The target is a flagellar protein from Alkalicoccobacillus, possibly a single domain of it.

Target sequence: MSELANCSKCGSLYVQSFRSICSSCYKKQEEDFKLVSGYMRQKDHRMATMLDVCAHTGVEERTIRQFIREGRLLVAAFPNLGYPCESCGNMIQSKRLCAQCQRELNAEIASLTEQESTKSSTNPNRTKQSRLNQFL

Starting minibinder sequence: GREERRRELEARLAALLAMRAEVERMIEMVAVRFYALADNPNKSGDDEAEIQALGRINKALWQAKESLEKQMWETRQALAALN

A model of the two together, with the target as the first chain:
């Protein structure tokens, strides 16, 4: 049975699928990708900033950041094209977090998992380690 | 029977998960090579051609990943329908 869901981009109802966005938003996202990748393929745009790309393609920075974070758009050859780490604000060209913030997050998760294992001597079903491993 | 169908769908889902993991590893490998080449100040014309080829491969890998995710979703729907 087909179920309705709300598009995570525009909020409109659509028939639930493997995508979290409706077909209209998906088509716009794909057109935006073509515009950005086409602009960046041109050799004289190697030094473009995020502002330049946004201005010339009409694509929102948020959408361009999404393409880069996902690894769909590779930008290492564009030295002036970056965006801030979501944790510390340092400029990065991939993912959501810089390498340092990722290491700190991983260390905090490891410490928390160890702390929960030490605490959970009475009910194995409540062990955070088990739940975390299920997700990994 | 119903139980045999369930086992078939579960096996298919496991295979799809393994294939997606493989594609994700390939995406990571392509990204690592791409950034290493782009960062080289002594790039040759062959290096620049490889950078462009890696970009095309990355696009193809992302298309393959999306196809696998669609198939996984369809398989999960079929499993749910058996209940």
């Amino acid at each position: 049975m087909s179920e309705l869901a709300n598009c995570s981009k525009c909020g409109s109802l659509y028939v639930q699928s493997f995508r979290s966005i409706c077909s209209s938003c998906y088509k716009k996202q794909e057109e935006d990708f073509k515009l950005v990748s086409g602009y960046m393929r041109q050799k004289d745009h190697r030094m473009a900033t995020m502002l330049d790309v946004c201005a010339h393609t009409g694509v929102e920075e948020r959408t361009i950041r999404q393409f880069i974070r996902e690894g769909r758009l590779l930008v290492a050859a564009f030295p002036n094209l970056g965006y801030p780490c979501e944790s510390c604000g340092n400029m990065i060209q991939s993912k959501r977090l810089c390498a340092q913030c990722q290491r700190e997050l991983n260390a905090e998760i490891a410490s928390l998992t160890e702390q929960e294992s030490t605490k959970s001597s009475t009910n194995p079903n409540r062990t955070k380690q088990s739940r975390l491993n299920q997700f990994l | 029977g119903r139980e045999e169908r369930r086992r078939e769908l579960e096996a298919r889902l496991a295979a799809l998960l393994a294939m997606r993991a493989e594609v994700e590893r390939m995406i990571e490998m392509v990204a690592v090579r791409f950034y290493a080449l782009a960062d080289n100040p002594n790039k040759s014309g062959d290096d620049e051609a490889e950078i462009q080829a890696l970009g095309r491969i990355n696009k193809a890998l992302w298309q393959a990943k999306e196809s696998l995710e669609k198939q996984m979703w369809e398989t999960r729907q079929a499993l749910a329908a058996l209940n």

All structures and outcomes described here are computed predictions, and none comes from an experiment.

What does Y35I do to the starting design?

It ranks about the same, so the starting design remains the parent, the best design so far on which each trial builds. Y35, on the binder's first helix, rests against target A76 and hydrogen-bonds to the backbone of target Q93. Isoleucine keeps only the A76 contact, while binder F34 gains one with target A77. The tyrosine's hydrogen bond appears dispensable.

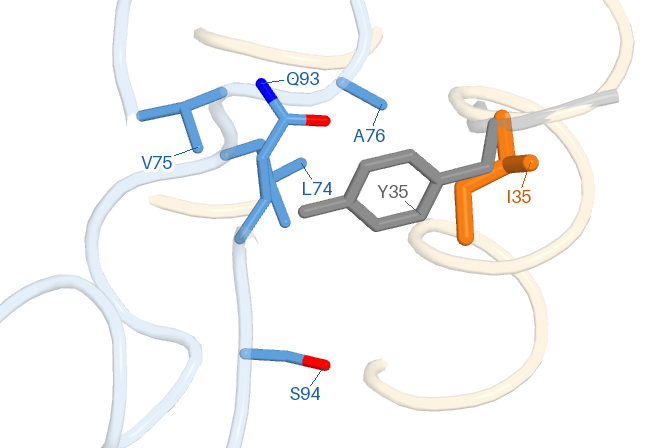
Y35I near target L74, A76 and Q93, with the old side chain in gray, the new one in orange and target residues in blue. Throughout, dashed lines are the polar contacts of just the one model drawn; the discussion ignores those that don't recur across predictions.

How does F34Y fare, one position earlier?

Computed binding goes up, and F34Y is carried forward. The ring still lies against target L74 and A76, and the residue now also hydrogen-bonds to the target backbone at L74 and A77. Binder Y35 loses its bond to target Q93. The added hydroxyl, which can both donate and accept hydrogen bonds, probably suits this loop because it engages the backbone without sacrificing the ring's nonpolar contacts.

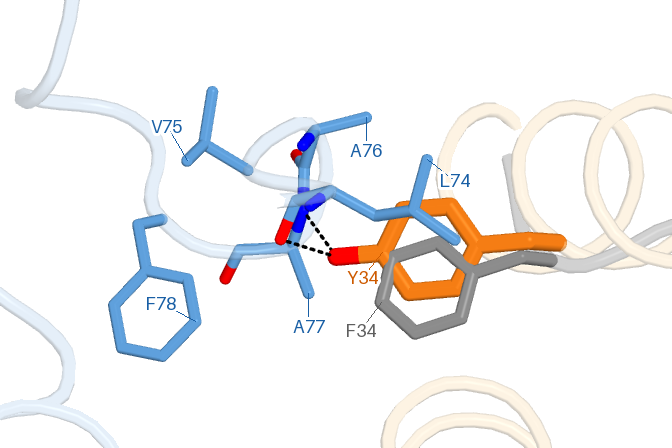
F34Y beside the target loop from L74 to F78.

What happens with W62V, on the binder's second helix?

The variant ranks far worse than the parent and is dropped. W62 lies across target E70, G71 and R72 and hydrogen-bonds to the G71 backbone. The valine variant cannot be placed reliably on the target, so its contacts are unknown. A small branched side chain presumably cannot cover the same surface as the broad indole ring, and it has no hydrogen-bond donor.

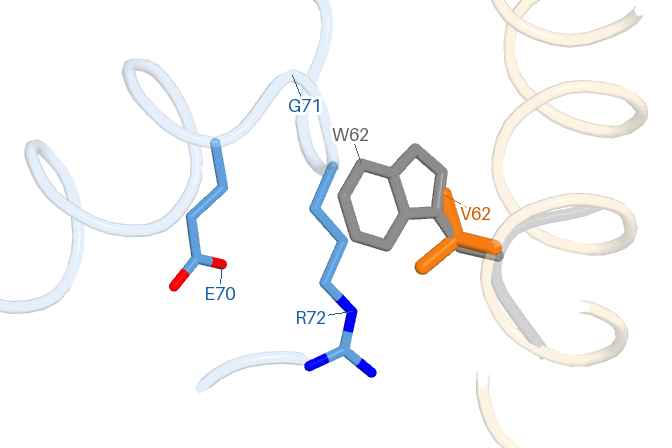
W62V overlaid on the parent's pose, with target E70, G71 and R72.

And N58K, a turn away on the same helix?

It comes out behind in the prediction, so N58 stays. The asparagine hydrogen-bonds to the backbone of target G71 and R72 and touches target L74. With lysine, the binding arrangement is uncertain. A short amide can both give and receive hydrogen bonds, which likely matches this backbone better than a long side chain that can only give them.

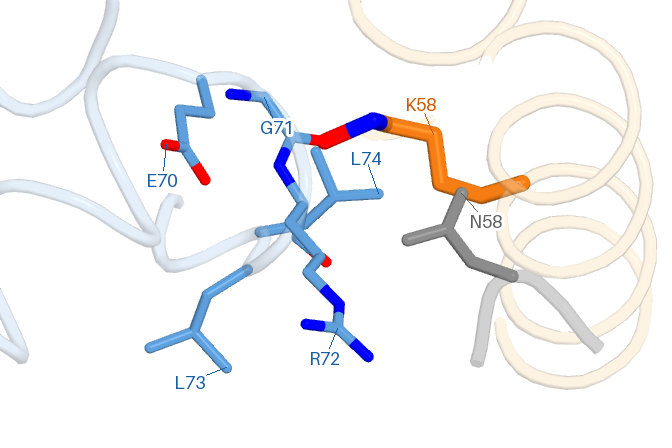
N58K next to target residues E70 through L74.

What is the effect of shortening an acidic side chain with E48D?

Computed binding is essentially unchanged, and the parent is kept. E48, on the binder's second helix, forms a salt bridge with target R46, and aspartate does the same. The flexible arginine sits in a loop and seems able to meet an acid of either length.

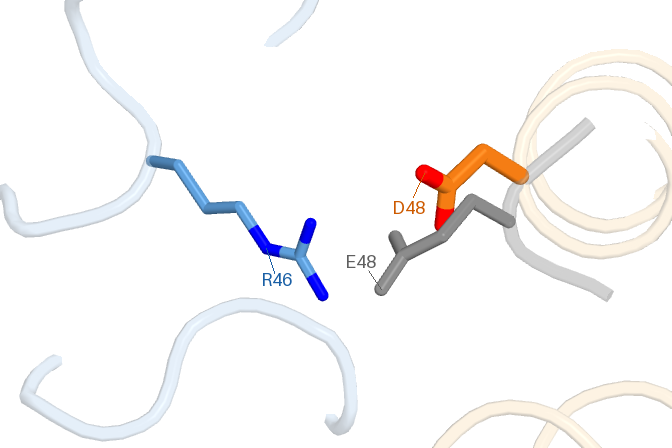
E48D with target R46.

Where does the charge reversal E66K leave the design?

It is inferior by the score and is set aside. On the binder's second helix, E66 forms a salt bridge with target R19, hydrogen-bonds to target Y26, and sits against both that ring and target F18. No dependable pose emerges for the lysine variant. A positive charge would forfeit the pairing with R19 and might repel it.

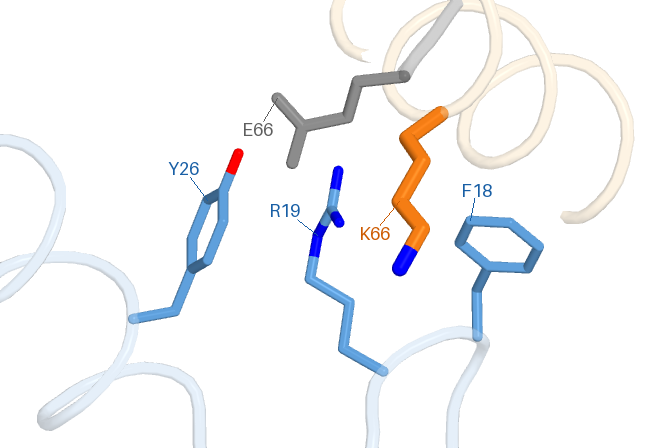
E66K among target F18, R19 and Y26.

How does E66R compare with the parent?

This substitution ranks worse, and E66 is retained. The contacts with target F18, R19 and Y26 disappear from this position, and the new arginine lies near the similarly charged target R72. With both basic residues behind glutamate, the likely lesson is that this arginine-bearing part of the target prefers an acidic partner.

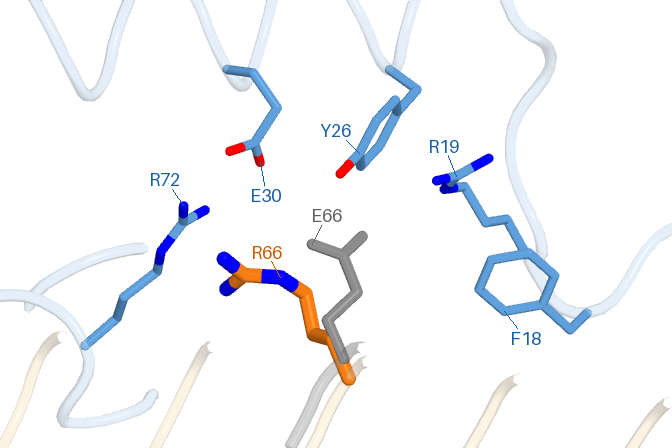
E66R with target F18, R19, Y26, E30 and R72.

What comes of A38L, back on the first helix?

Computed binding goes down sharply, so the parent stands. Binder A38 meets target A76, one small side chain against another, and the prediction finds no trustworthy placement once leucine is there. The helix may approach the target loop too closely to leave room for a larger residue.

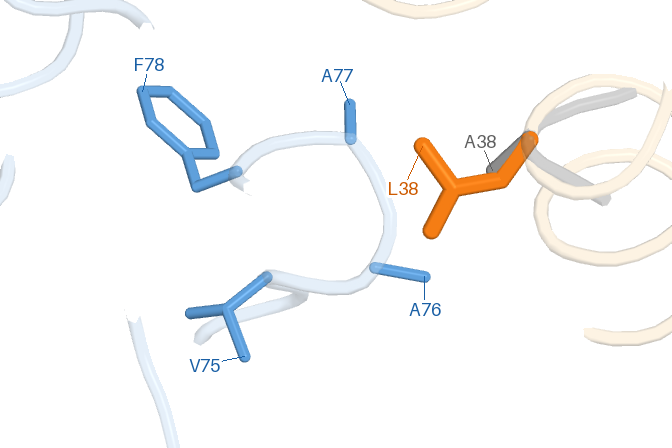
A38L superimposed on the parent's pose, beside target V75 through F78.

How does the design respond to Y35P?

It falls behind the parent in the prediction and is not kept. Binder Y35 touches target A76, whereas the proline variant's pose is too uncertain to read. Since isoleucine is tolerated here in the starting design, losing the ring is an unlikely explanation. Proline lacks a backbone NH and probably disturbs the first helix right beside binder Y34.

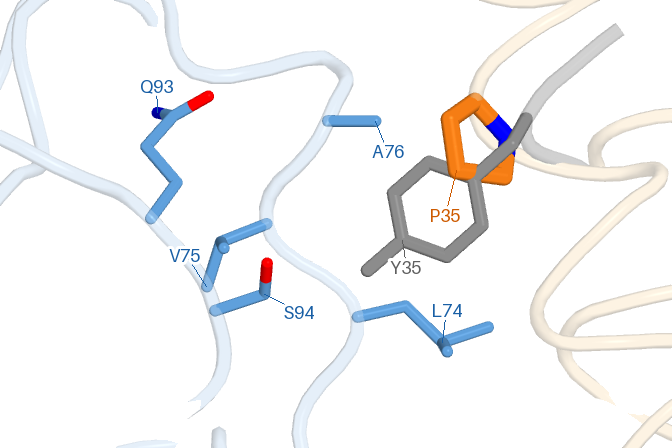
Y35P near target L74, A76 and Q93.

What does an aromatic ring do in the trial of N58Y?

The design ranks worse, leaving the parent in place. Tyrosine keeps the hydrogen bond to the target G71 backbone and lies against target G71, R72 and L74, but loses the backbone bond to R72. The binder also shifts: its E69 reaches target F18, its Y34 loses the bond to target L74, and both Y34 and A38 leave target A76. Accommodating the ring seems to pull the first helix away from the loop.

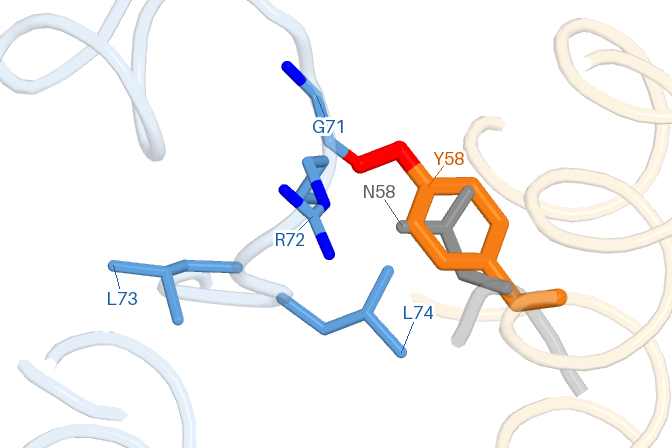
N58Y alongside target G71, R72, L73 and L74.

What about reversing the neighboring charge with K59E?

It comes out far ahead in the prediction and becomes the parent, now carrying F34Y/K59E. On the binder's second helix, lysine touches target F33. Glutamate preserves that contact and adds a salt bridge with target R41. Replacing a positive charge with a negative one near the target's arginines plausibly accounts for the large gain.

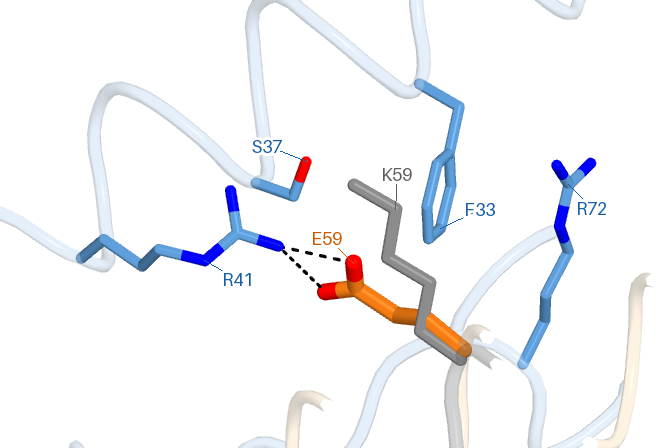
K59E with target F33, S37, R41 and R72.

How does the same exchange play out as K70E?

The variant is level with the parent by the score and is not adopted. Binder position 70, farther along the second helix, leans on target F18 as either lysine or glutamate, and no salt bridge appears. The contact probably uses the carbon chain that both residues offer, making the charge unimportant.

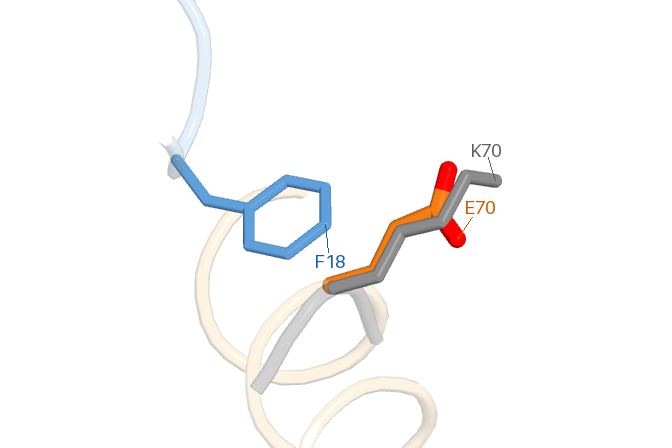
Binder K70E beside target F18.

What happens when Y34F restores the original residue?

Computed binding goes down, so Y34 stays. Phenylalanine still rests on target L74 and A76, but the hydrogen bonds to the target backbone at L74 and A77 are gone. This mirrors the earlier trial and supports the inference that the hydroxyl contributes with or without K59E.

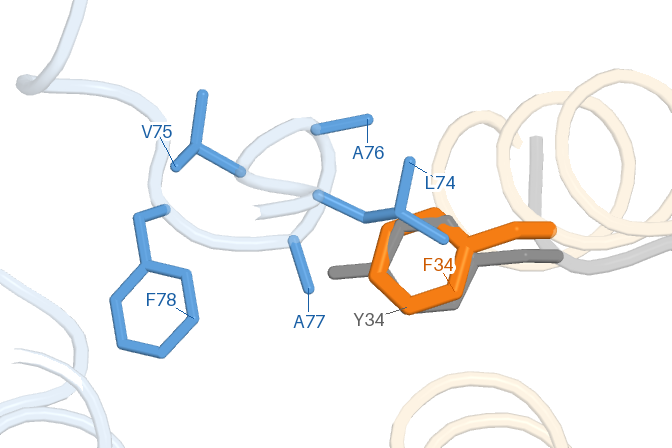
Y34F against target residues L74 through F78.

Where does N58R rank?

It ranks far worse than the parent and is discarded. Arginine touches target G71 and L74 and bonds to the G71 backbone, but loses asparagine's bond to target R72. Nearby, binder E59 loses its salt bridge with target R41, and binder W62 gives up both its hydrogen bond and its packing with G71. Lysine, tyrosine and arginine all trail asparagine, suggesting that this site needs the compact amide.

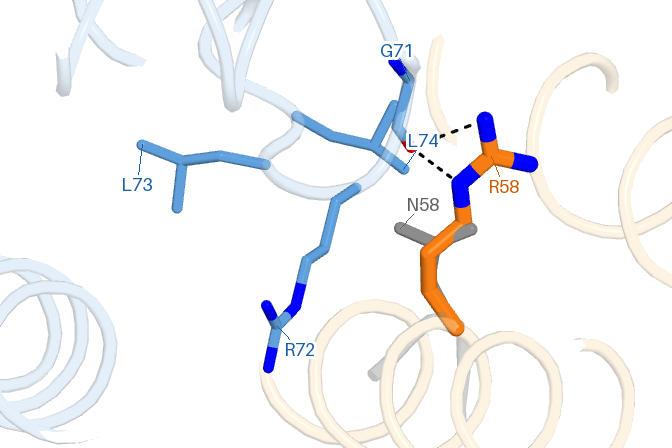
N58R near target G71, R72 and L74.

What does a flexible side chain do in A38M?

The result is far inferior by the score, and A38 is kept. Methionine contacts target A76 and A77, just as alanine does in this parent, while binder E48 loses its salt bridge with target R46. Extra bulk might alter how the binder seats against the loop, though the contacts only partly explain so large a drop.

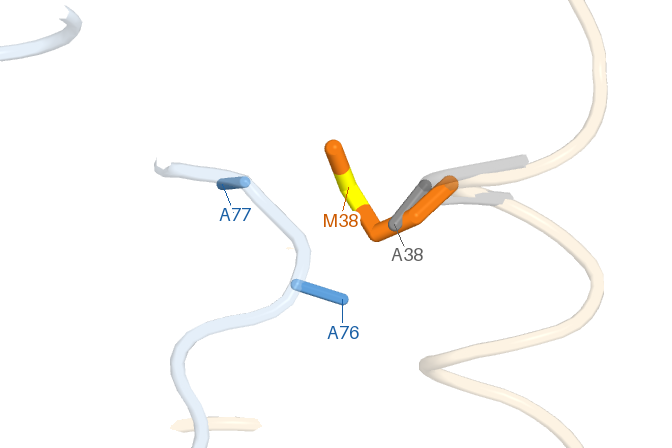
A38M with target A76 and A77.

How does E59W fare beside the target's F33?

It comes out far behind in the prediction, so E59 remains. Tryptophan keeps the F33 contact but cannot form the salt bridge with target R41. Lysine, glutamate and tryptophan all touch F33, so glutamate's advantage most likely comes from its negative charge.

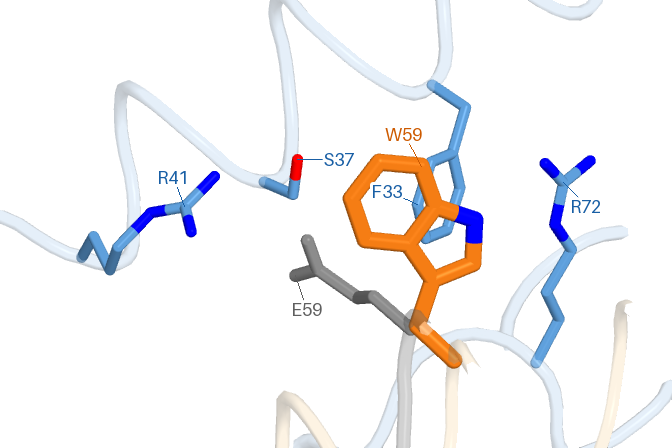
E59W among target F33, S37, R41 and R72.

What does A38L give now that the parent carries K59E?

Computed binding again goes down steeply, and the substitution is left out. This time the contacts can be read: leucine touches target A76 and A77, as alanine does, so they do not explain the loss. Together with the methionine result, the repeated drop suggests a tight space suited to a small residue.

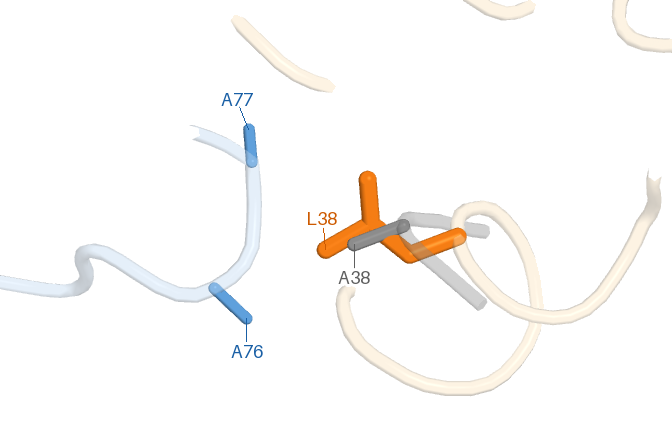
A38L next to target A76 and A77.

What follows from I27R, earlier in the first helix?

It is superior by the score and joins the parent. Isoleucine has no consistent contact with the target, whereas the longer arginine hydrogen-bonds to the backbone of target E70. Binder E59 switches its salt bridge from target R41 to R72 and comes near the like charge of target E30, while binder W62 loses its hydrogen bond and packing with target G71. The new backbone bond may drive the gain, but its effect cannot be separated from these rearrangements.

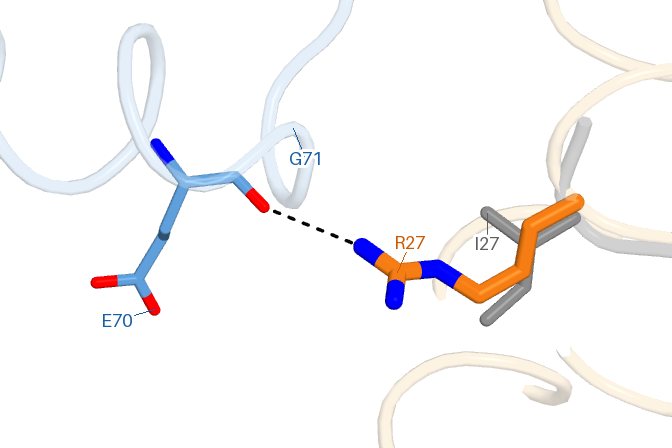
I27R with target E70 and G71.

And how does Q71M compare?

It ranks about even with the parent and is not carried forward. At binder position 71, on the second helix, neither glutamine nor methionine makes lasting contact with the target, which probably explains why the exchange matters so little.

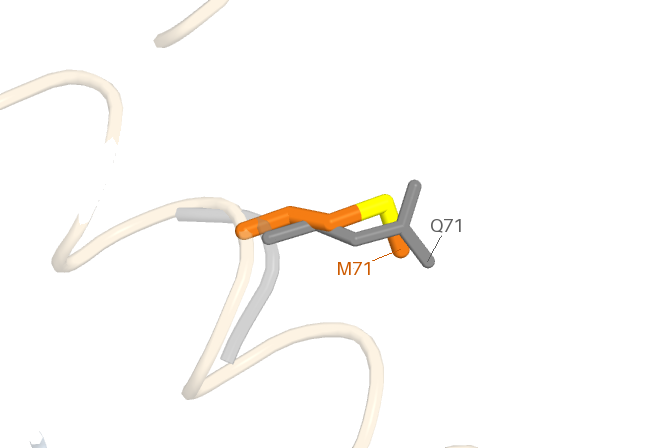
Q71M on the binder, with no target residue close enough to be drawn.

Which design is best overall?

It is F34Y/K59E/I27R, which ranks far better than the starting design and has a confidently predicted interface.

Final sequence: GREERRRELEARLAALLAMRAEVERMREMVAVRYYALADNPNKSGDDEAEIQALGRINEALWQAKESLEKQMWETRQALAALN

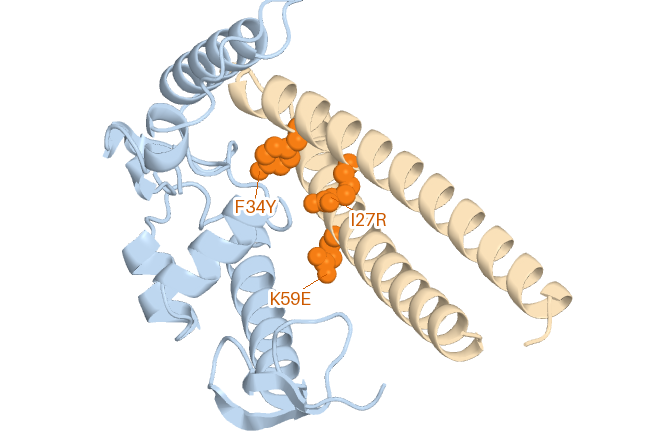
The whole final complex, with the target in pale blue, the binder in pale orange and the side chains changed by F34Y/K59E/I27R as orange spheres.

What does this target want from a binder?

The predictions favor side chains that hydrogen-bond to the target backbone from E70 to A77. On the binder, that means arginine at 27, tyrosine at 34 and a compact asparagine at 58. Around them, they favor a broad tryptophan at 62 against target R72 and a small alanine at 38 against target A76 and A77.

They also favor acids facing the target's arginines: glutamate at binder 59 for R41 or R72, glutamate at 66 for R19, and either glutamate or aspartate at 48 for R46. In the final model, binder I51 touches target A77 and binder E69 and W73 touch target F18, but no trial tests those positions. Binder positions 35, 70 and 71 tolerate isoleucine, glutamate and methionine, respectively, without gain.

The predictions disfavor bulk at binder 38, long or aromatic replacements at 58, a positive charge at 59 or 66, and tryptophan at 59. They also weigh against valine at 62, proline at 35 and removal of the hydroxyl at 34.